The target was a TlpA family protein disulfide reductase from Flavobacterium: MFINFWATWCPPCIAEMPSFQNLYANYQDKIIFLFVTTDSFEKANTFMNKENLTLPVYQSITNPPLEMESSTIPATFLIDKQGNIVLAKIGTANWNSDSFRGKLDQLLKK

The starting nanobody, numbered sequentially like the target, was: DVQLQASGGGSVQAGGSLRLSCVASQNISSNALMGWYRQVPGSQRERVALILGGWGFSAGSVEGRFTISRDNAKNSIYLQMNNLKPEDSAVYYCRAFINGGYWGQGTQVTVSS

Folding the sequences together gives this model.
Amino acid sequence: MFINFWATWCPPCIAEMPSFQNLYANYQDKIIFLFVTTDSFEKANTFMNKENLTLPVYQSITNPPLEMESSTIPATFLIDKQGNIVLAKIGTANWNSDSFRGKLDQLLKK
Amino acid sequence: DVQLQASGGGSVQAGGSLRLSCVASQNISSNALMGWYRQVPGSQRERVALILGGWGFSAGSVEGRFTISRDNAKNSIYLQMNNLKPEDSAVYYCRAFINGGYWGQGTQVTVSS
Repeated sequence: MFINFWATWCPPCIAEMPSFQNLYANYQDKIIFLFVTTDSFEKANTFMNKENLTLPVYQSITNPPLEMESSTIPATFLIDKQGNIVLAKIGTANWNSDSFRGKLDQLLKK
Repeated sequence: DVQLQASGGGSVQAGGSLRLSCVASQNISSNALMGWYRQVPGSQRERVALILGGWGFSAGSVEGRFTISRDNAKNSIYLQMNNLKPEDSAVYYCRAFINGGYWGQGTQVTVSS
């Protein structure tokens, strides 16, 4: 499971979304993706449509576990099939890199 | 194998509320990922809520009207559905993401205008 915290007012979050869109296109059938925002669904959906993005938007109903709390966005967590955090990244990254996809492929084999 | 039993569906008028329940036949890890999905005929199942341990998520398509919760002592998850709309009419399924995933039997929700 892949969890990204973002907001429509966050330029670093927006900067990484093209790489997320490419990753999502290749892994959406294998991995659950949650693009979690504190914005209203109306703002988030309007933004996604404007940018021609199809990333699945969610809101958190409860506070995250302490291990996944962050005061800074973008923040990204990868959770394995056993519920363990196997990656925690604060800040922007290239999510469609060969090295990251290689890591995902190894995790999916387990 | 784990058996999932979903219940709580029915007919309501628009603006009404329903609470769905899903009970597992065995103890499921408190950290297990579980969720609610819905399906109208001729469409794929749509994910409307997920819960990882006690951490719940609501999908954008339900606009904050649905709340997932978990009671580990009862091996159950719930979906509180408020301010229901006719477009919420569907068969609702629960899922446990264990050993490739298990689906519950669906429960019909019908919202009349």

All structures, and all gains or losses in binding, were computed rather than measured.

The first variant was Gly54Glu/Gly56Arg/Phe57Lys, in the binder's CDR2. Gly54 had grazed target Thr62, Gly56 had hydrogen-bonded to Ile61 and Thr62, and Phe57 had rested on Leu34 and Val36. Put simply, the binder was predicted to stick far less tightly. No reliable pose emerged, perhaps because charges suited this partly hydrophobic surface poorly.

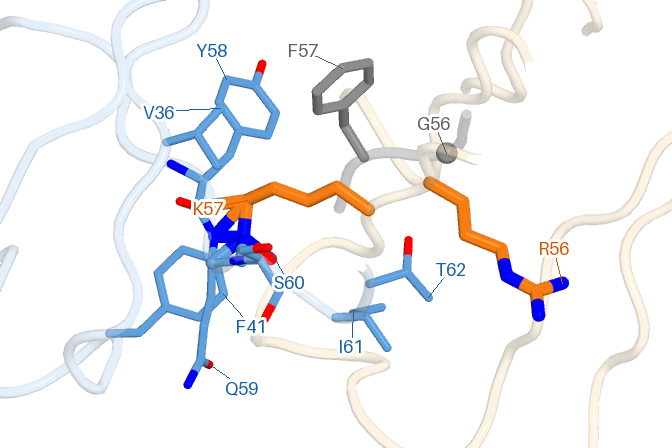
Phe57Lys and Gly56Arg near target Val36, Ile61 and Thr62, with old side chains gray, new ones orange and target residues blue. Only one of the repeated predictions is pictured each time, with dashes for its possible hydrogen bonds; the description keeps to bonds found in a majority of the models.

Ala32Lys changed a CDR1 residue with no steady target contact. It neither helped nor hurt predicted binding. The lysine hydrogen-bonded to the backbone of target Lys81, and binder Asn31 to that of Gln82, but such exposed bonds may only replace bonds to water.

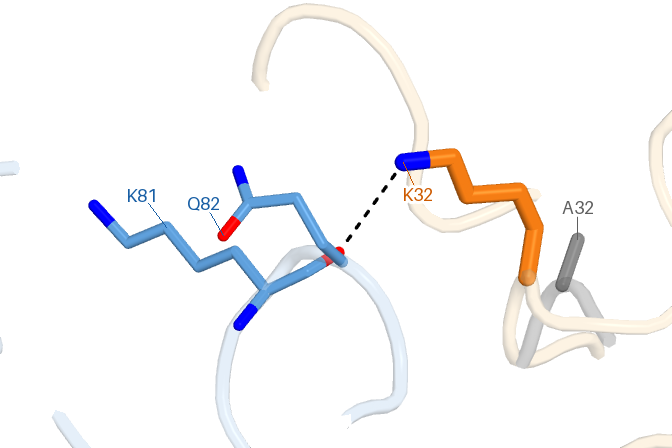
Ala32Lys beside target Lys81 and Gln82.

In Leu33Phe/Trp55Tyr/Ser58His, Leu33 had touched target Met1, and Ser58 had paired its backbone with Gln59. Trp55 had packed against Ile3, Phe5, Pro64, Pro65 and Met68 while hydrogen-bonding to Ser60. Compared with the working design, still the starting sequence, the variant produced looser modelled binding. Phe33 added target Ile79, Tyr55 leaned toward Thr62 and Asn63, and His58 kept the pairing. Binder Gly56 lost its Thr62 bond, but no single change could be blamed.

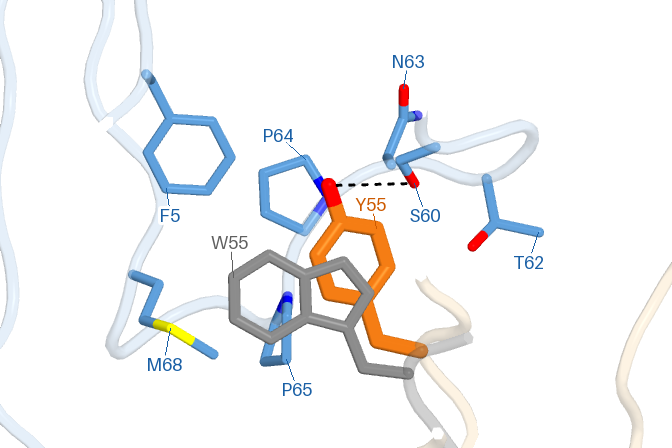
Trp55Tyr among target Phe5, Ser60, Pro64, Pro65 and Met68.

Trp55Ile/Phe57Tyr/Phe97Ile replaced the same tryptophan, the ring on target Leu34 and Val36, and a CDR3 ring on target Ile32. The computed effect was strongly unfavorable. No dependable pose remained, possibly because isoleucine could neither fill the tryptophan's space nor bond to Ser60.

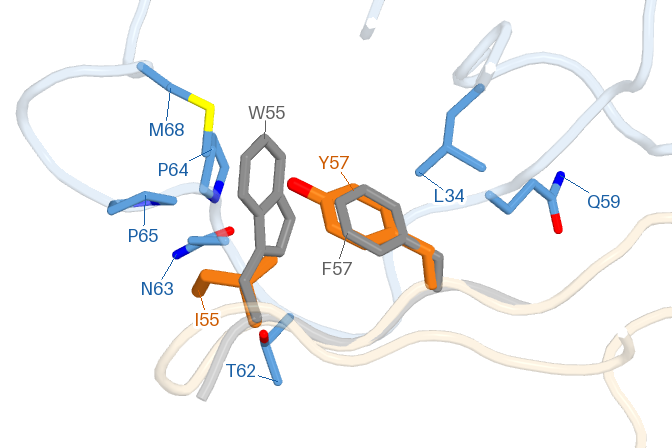
Phe57Tyr and Trp55Ile near target Leu34, Pro64 and Met68.

Ala32Lys/Gly53Ser/Ile98Leu altered three binder residues lacking steady target contacts. The predicted verdict was inconsequential. Lys32 only brushed target Lys81 and Gln82, and the other two stayed clear, which probably explained the tolerance.

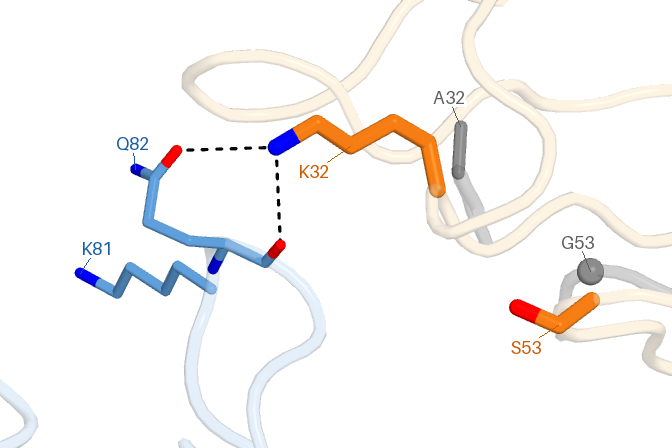
Ala32Lys and Gly53Ser, with target Lys81 and Gln82.

Leu33Tyr/Gly54Gln/Phe57Tyr changed the residues meeting target Met1, Thr62 and the Leu34–Val36 patch, respectively. The model suggested lower affinity than before. Tyr33 hydrogen-bonded to the target backbone at Ile79 and Asp80, and Tyr57 reached Ser60, while binder Trp55 lost its bond to that serine. Crowding there may have outweighed the additions.

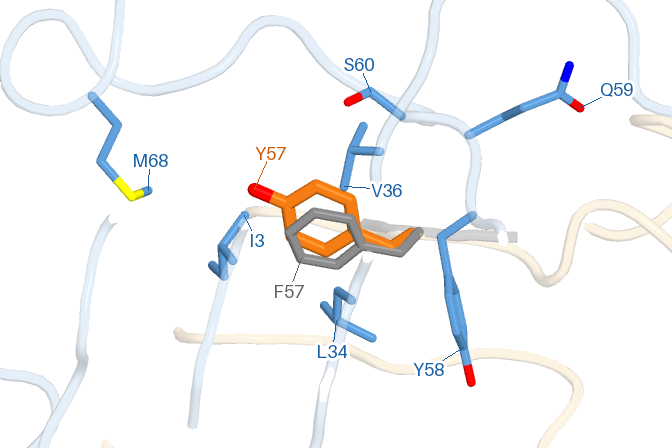
Phe57Tyr beside target Leu34, Val36 and Ser60.

Leu52Met changed a CDR2 residue lying against target Met1 and Ile79. The binder was expected to stick much as before. Methionine kept both contacts, suggesting that either medium-sized hydrophobic side chain would serve.

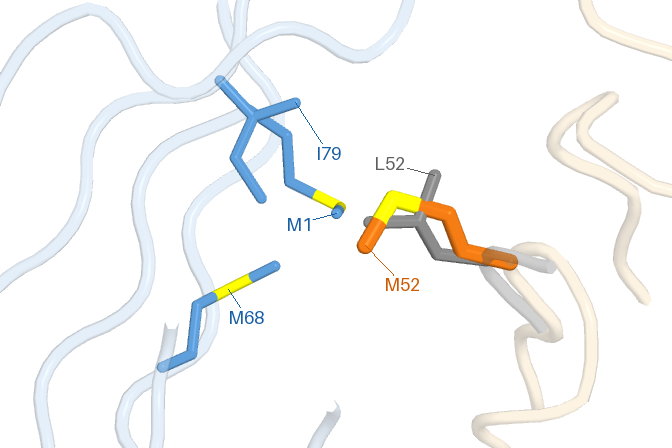
Leu52Met near target Met1, Met68 and Ile79.

Trp55Tyr was next tried alone, replacing the ring that lay between target Ile3, Phe5 and the Pro64–Pro65 loop. It helped predicted binding and became the working design. Tyrosine gave up Ile3 but kept the other partners and the Ser60 hydrogen bond, adding packing against Ser60, Thr62 and Asn63. The smaller ring apparently fitted this loop better, so the earlier setback with Tyr55 probably came from its companion changes.

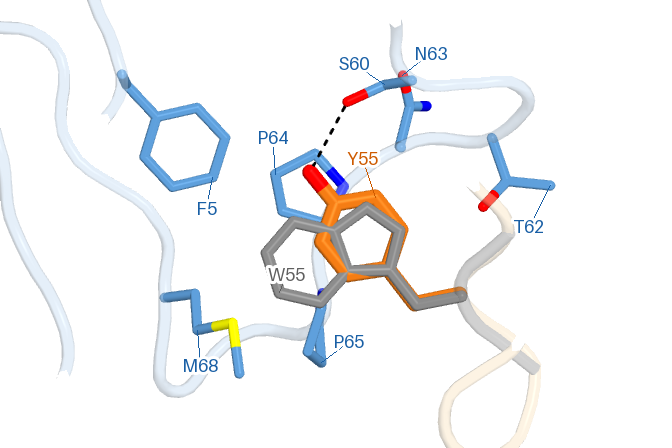
Trp55Tyr with target Phe5, Ser60, Thr62, Asn63, Pro64 and Pro65.

In Phe57Ile/Ser58Met/Ile98Val, Phe57 had been touching target Ile3, Leu34 and Val36, Ser58 had met Gln59 and Ile61, and Ile98 had no steady partner. Relative to the working design, the variant produced tighter computed binding, and all three changes were kept. Ile57 lay against target Leu34 and Tyr58, Met58 preserved the backbone pairing and Ile61 contact, and Val98 stayed clear. Binder framework residues Ser61 and Glu63 reached target Phe41 and Ser40, hinting that a less bulky residue 57 let the surfaces settle together.

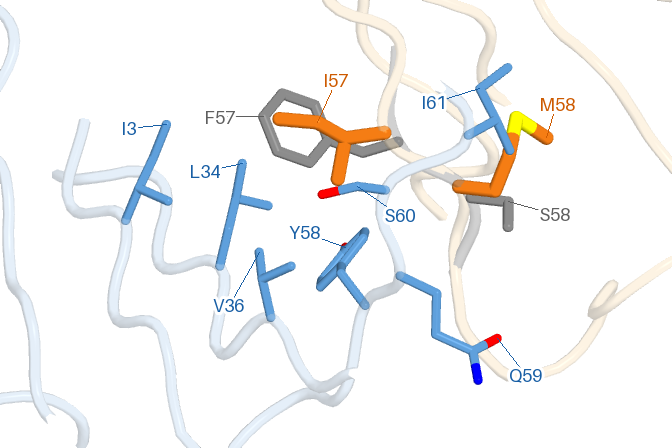
Phe57Ile and Ser58Met near target Leu34, Tyr58, Gln59 and Ile61.

Phe97Leu shrank the CDR3 side chain resting on target Ile32. It had essentially no predicted effect and was set aside. Leucine barely reached Ile32 and Lys81, so the ring had probably contributed little.

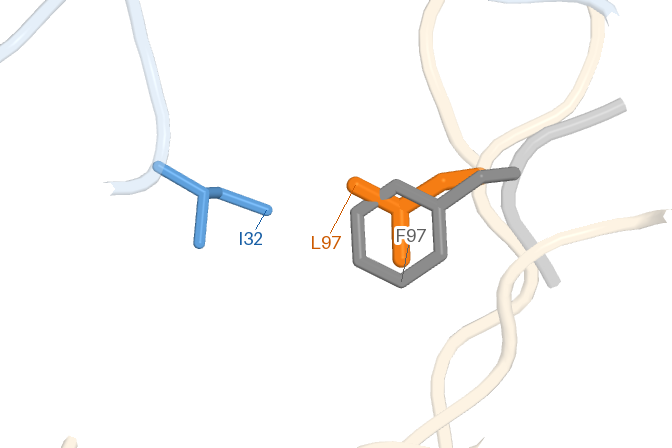
Phe97Leu beside target Ile32.

Ile57Phe restored the original ring where isoleucine had touched target Leu34 and Tyr58. The computed verdict was detrimental. Phenylalanine touched more of the target, namely Ile3, Leu34, Val36 and Ser60, yet binder Gly54 and Gly56 lost hydrogen bonds to Thr62, and Tyr55 lost its bond to Ser60. This isolated change favored isoleucine, probably because the ring displaced its neighbors.

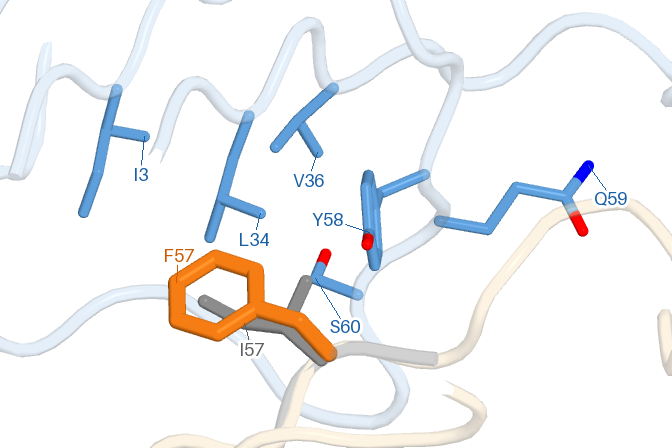
Ile57Phe near target Ile3, Leu34, Val36 and Ser60.

In Leu33Asn/Leu50Phe/Phe97Leu, Leu33 had contacted target Met1, Leu50 had covered Ile32 and Leu34, and Phe97 had touched Ile32. The model suggested higher affinity, and this became the working design. Phe50 spanned target Met1, Ile32, Leu34 and Tyr58, Asn33 grazed Ile79 and Gly83, and Leu97 rested on Ile32. Binder Asn99 gained a backbone bond with target Lys81, while binder Arg47 left target Tyr58. Fuller hydrophobic coverage by Phe50 was a plausible reason, though that change was never tested alone.

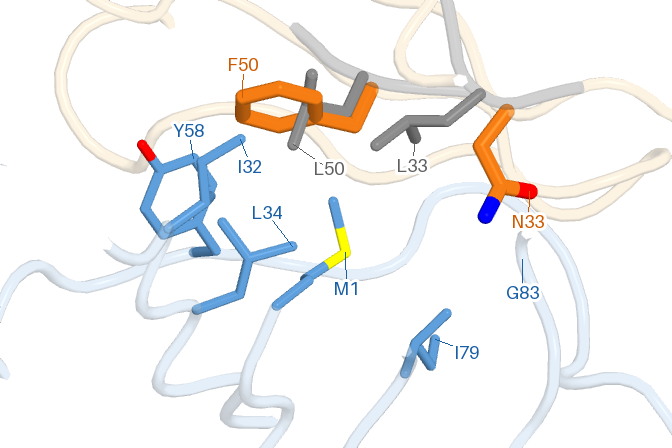
Leu50Phe and Leu33Asn with target Met1, Ile32, Leu34, Tyr58 and Ile79.

Phe50Leu/Ile57Phe/Met58Ser reverted the ring spanning that patch, the isoleucine on target Tyr58, and the methionine on Ile61. The binder was predicted to hold on far less tightly. Leu50 reached only target Met1 and Leu34, Phe57 returned to Ile3 and Val36, and binder Glu63 lost its hydrogen bonds to target Phe41 and Gln59. Ser58 kept the backbone pairing, so the placement of bulk at 50 and 57 seemed the likelier problem.

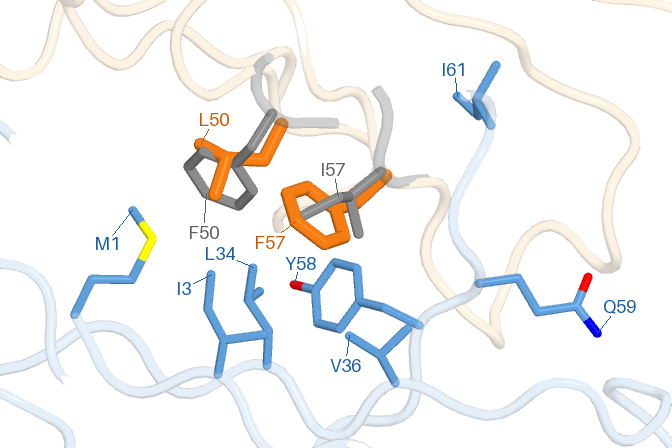
Ile57Phe and Phe50Leu near target Met1, Leu34, Val36 and Tyr58.

Phe50Tyr/Leu52His/Tyr55Arg changed the two residues covering target Met1 and the tyrosine against the proline loop. It hurt modelled binding severely. No convincing pose was found, perhaps because polar and charged groups were costly to bury on these largely hydrophobic surfaces.

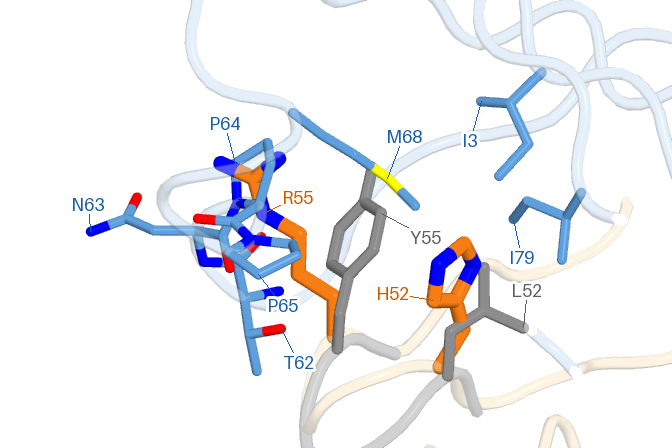
Tyr55Arg and Leu52His, overlaid on the earlier design's pose, near target Pro64, Met68 and Ile79.

Tyr55Asp/Val98Gln/Gly100Ser replaced that tyrosine and two CDR3 residues that had skimmed target Lys81. Against the working design, it produced much looser predicted binding. The pose was again uncertain. Losing the ring was the likeliest cause, since a short, charged aspartate could hardly cover target Phe5 and the prolines.

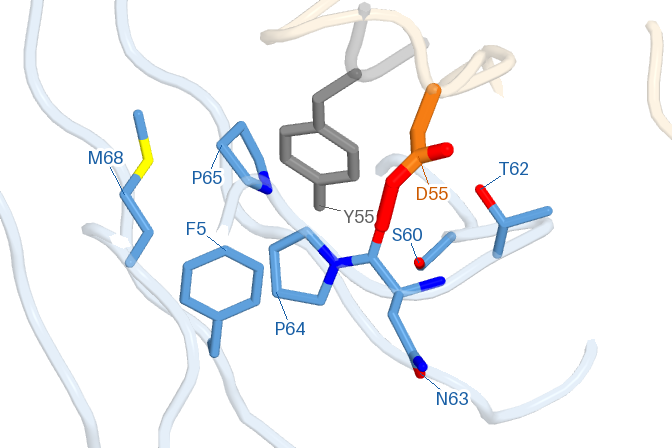
Tyr55Asp among target Phe5, Pro64, Pro65 and Met68.

In Phe50Gly/Arg95Glu/Asn99Gly, Phe50 had covered the hydrophobic patch around target Leu34, Arg95 had brushed Ile32, and Asn99 had bonded to Lys81. The computed effect was highly unfavorable. Gly50 and Glu95 made no steady contact, Gly99 lost the backbone bond, and binder Glu63 lost its target hydrogen bonds. Uncovering the patch probably mattered, although the changes could not be separated.

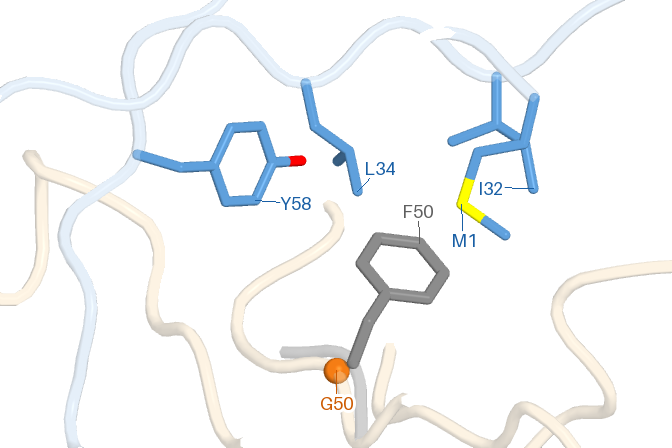
Phe50Gly with target Met1, Ile32, Leu34 and Tyr58.

The best design overall carried Leu33Asn/Leu50Phe/Trp55Tyr/Phe57Ile/Ser58Met/Phe97Leu/Ile98Val and was predicted to bind far better than the start, with a confidently modelled interface: DVQLQASGGGSVQAGGSLRLSCVASQNISSNANMGWYRQVPGSQRERVAFILGGYGIMAGSVEGRFTISRDNAKNSIYLQMNNLKPEDSAVYYCRALVNGGYWGQGTQVTVSS

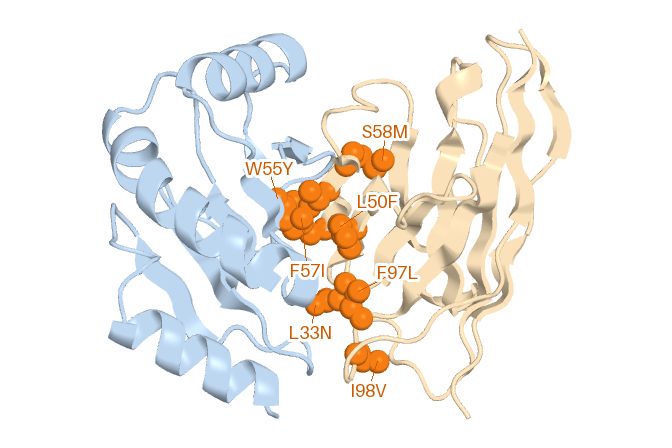
The final complex, with the target pale blue, the binder pale orange and changed side chains as orange spheres.

For this target, the predictions favored an interface carried by CDR2 and the adjoining framework, with the backbones of binder residues 56, 58 and 60 bonded to target Ile61, Gln59 and Val57. Around that pairing, they favored tyrosine at binder position 55 against Ser60 and the proline loop, and isoleucine rather than phenylalanine at 57 beside Tyr58. Phenylalanine at 50, over Met1, Ile32, Leu34 and Tyr58, and methionine at 58, on Ile61, were favored as parts of combined changes. Binder positions 52 and 97 accepted either hydrophobic residue tried singly, while Glu63 and Asn99 supplied outlying hydrogen bonds.

The predictions disfavored variants with charges in the CDR2 contact stretch, no ring at 55, glycine at 50, or larger rings at 33 alongside other changes. Added contacts were not enough in themselves, especially when they came at the expense of the hydrogen bonds to target Ser60 and Thr62.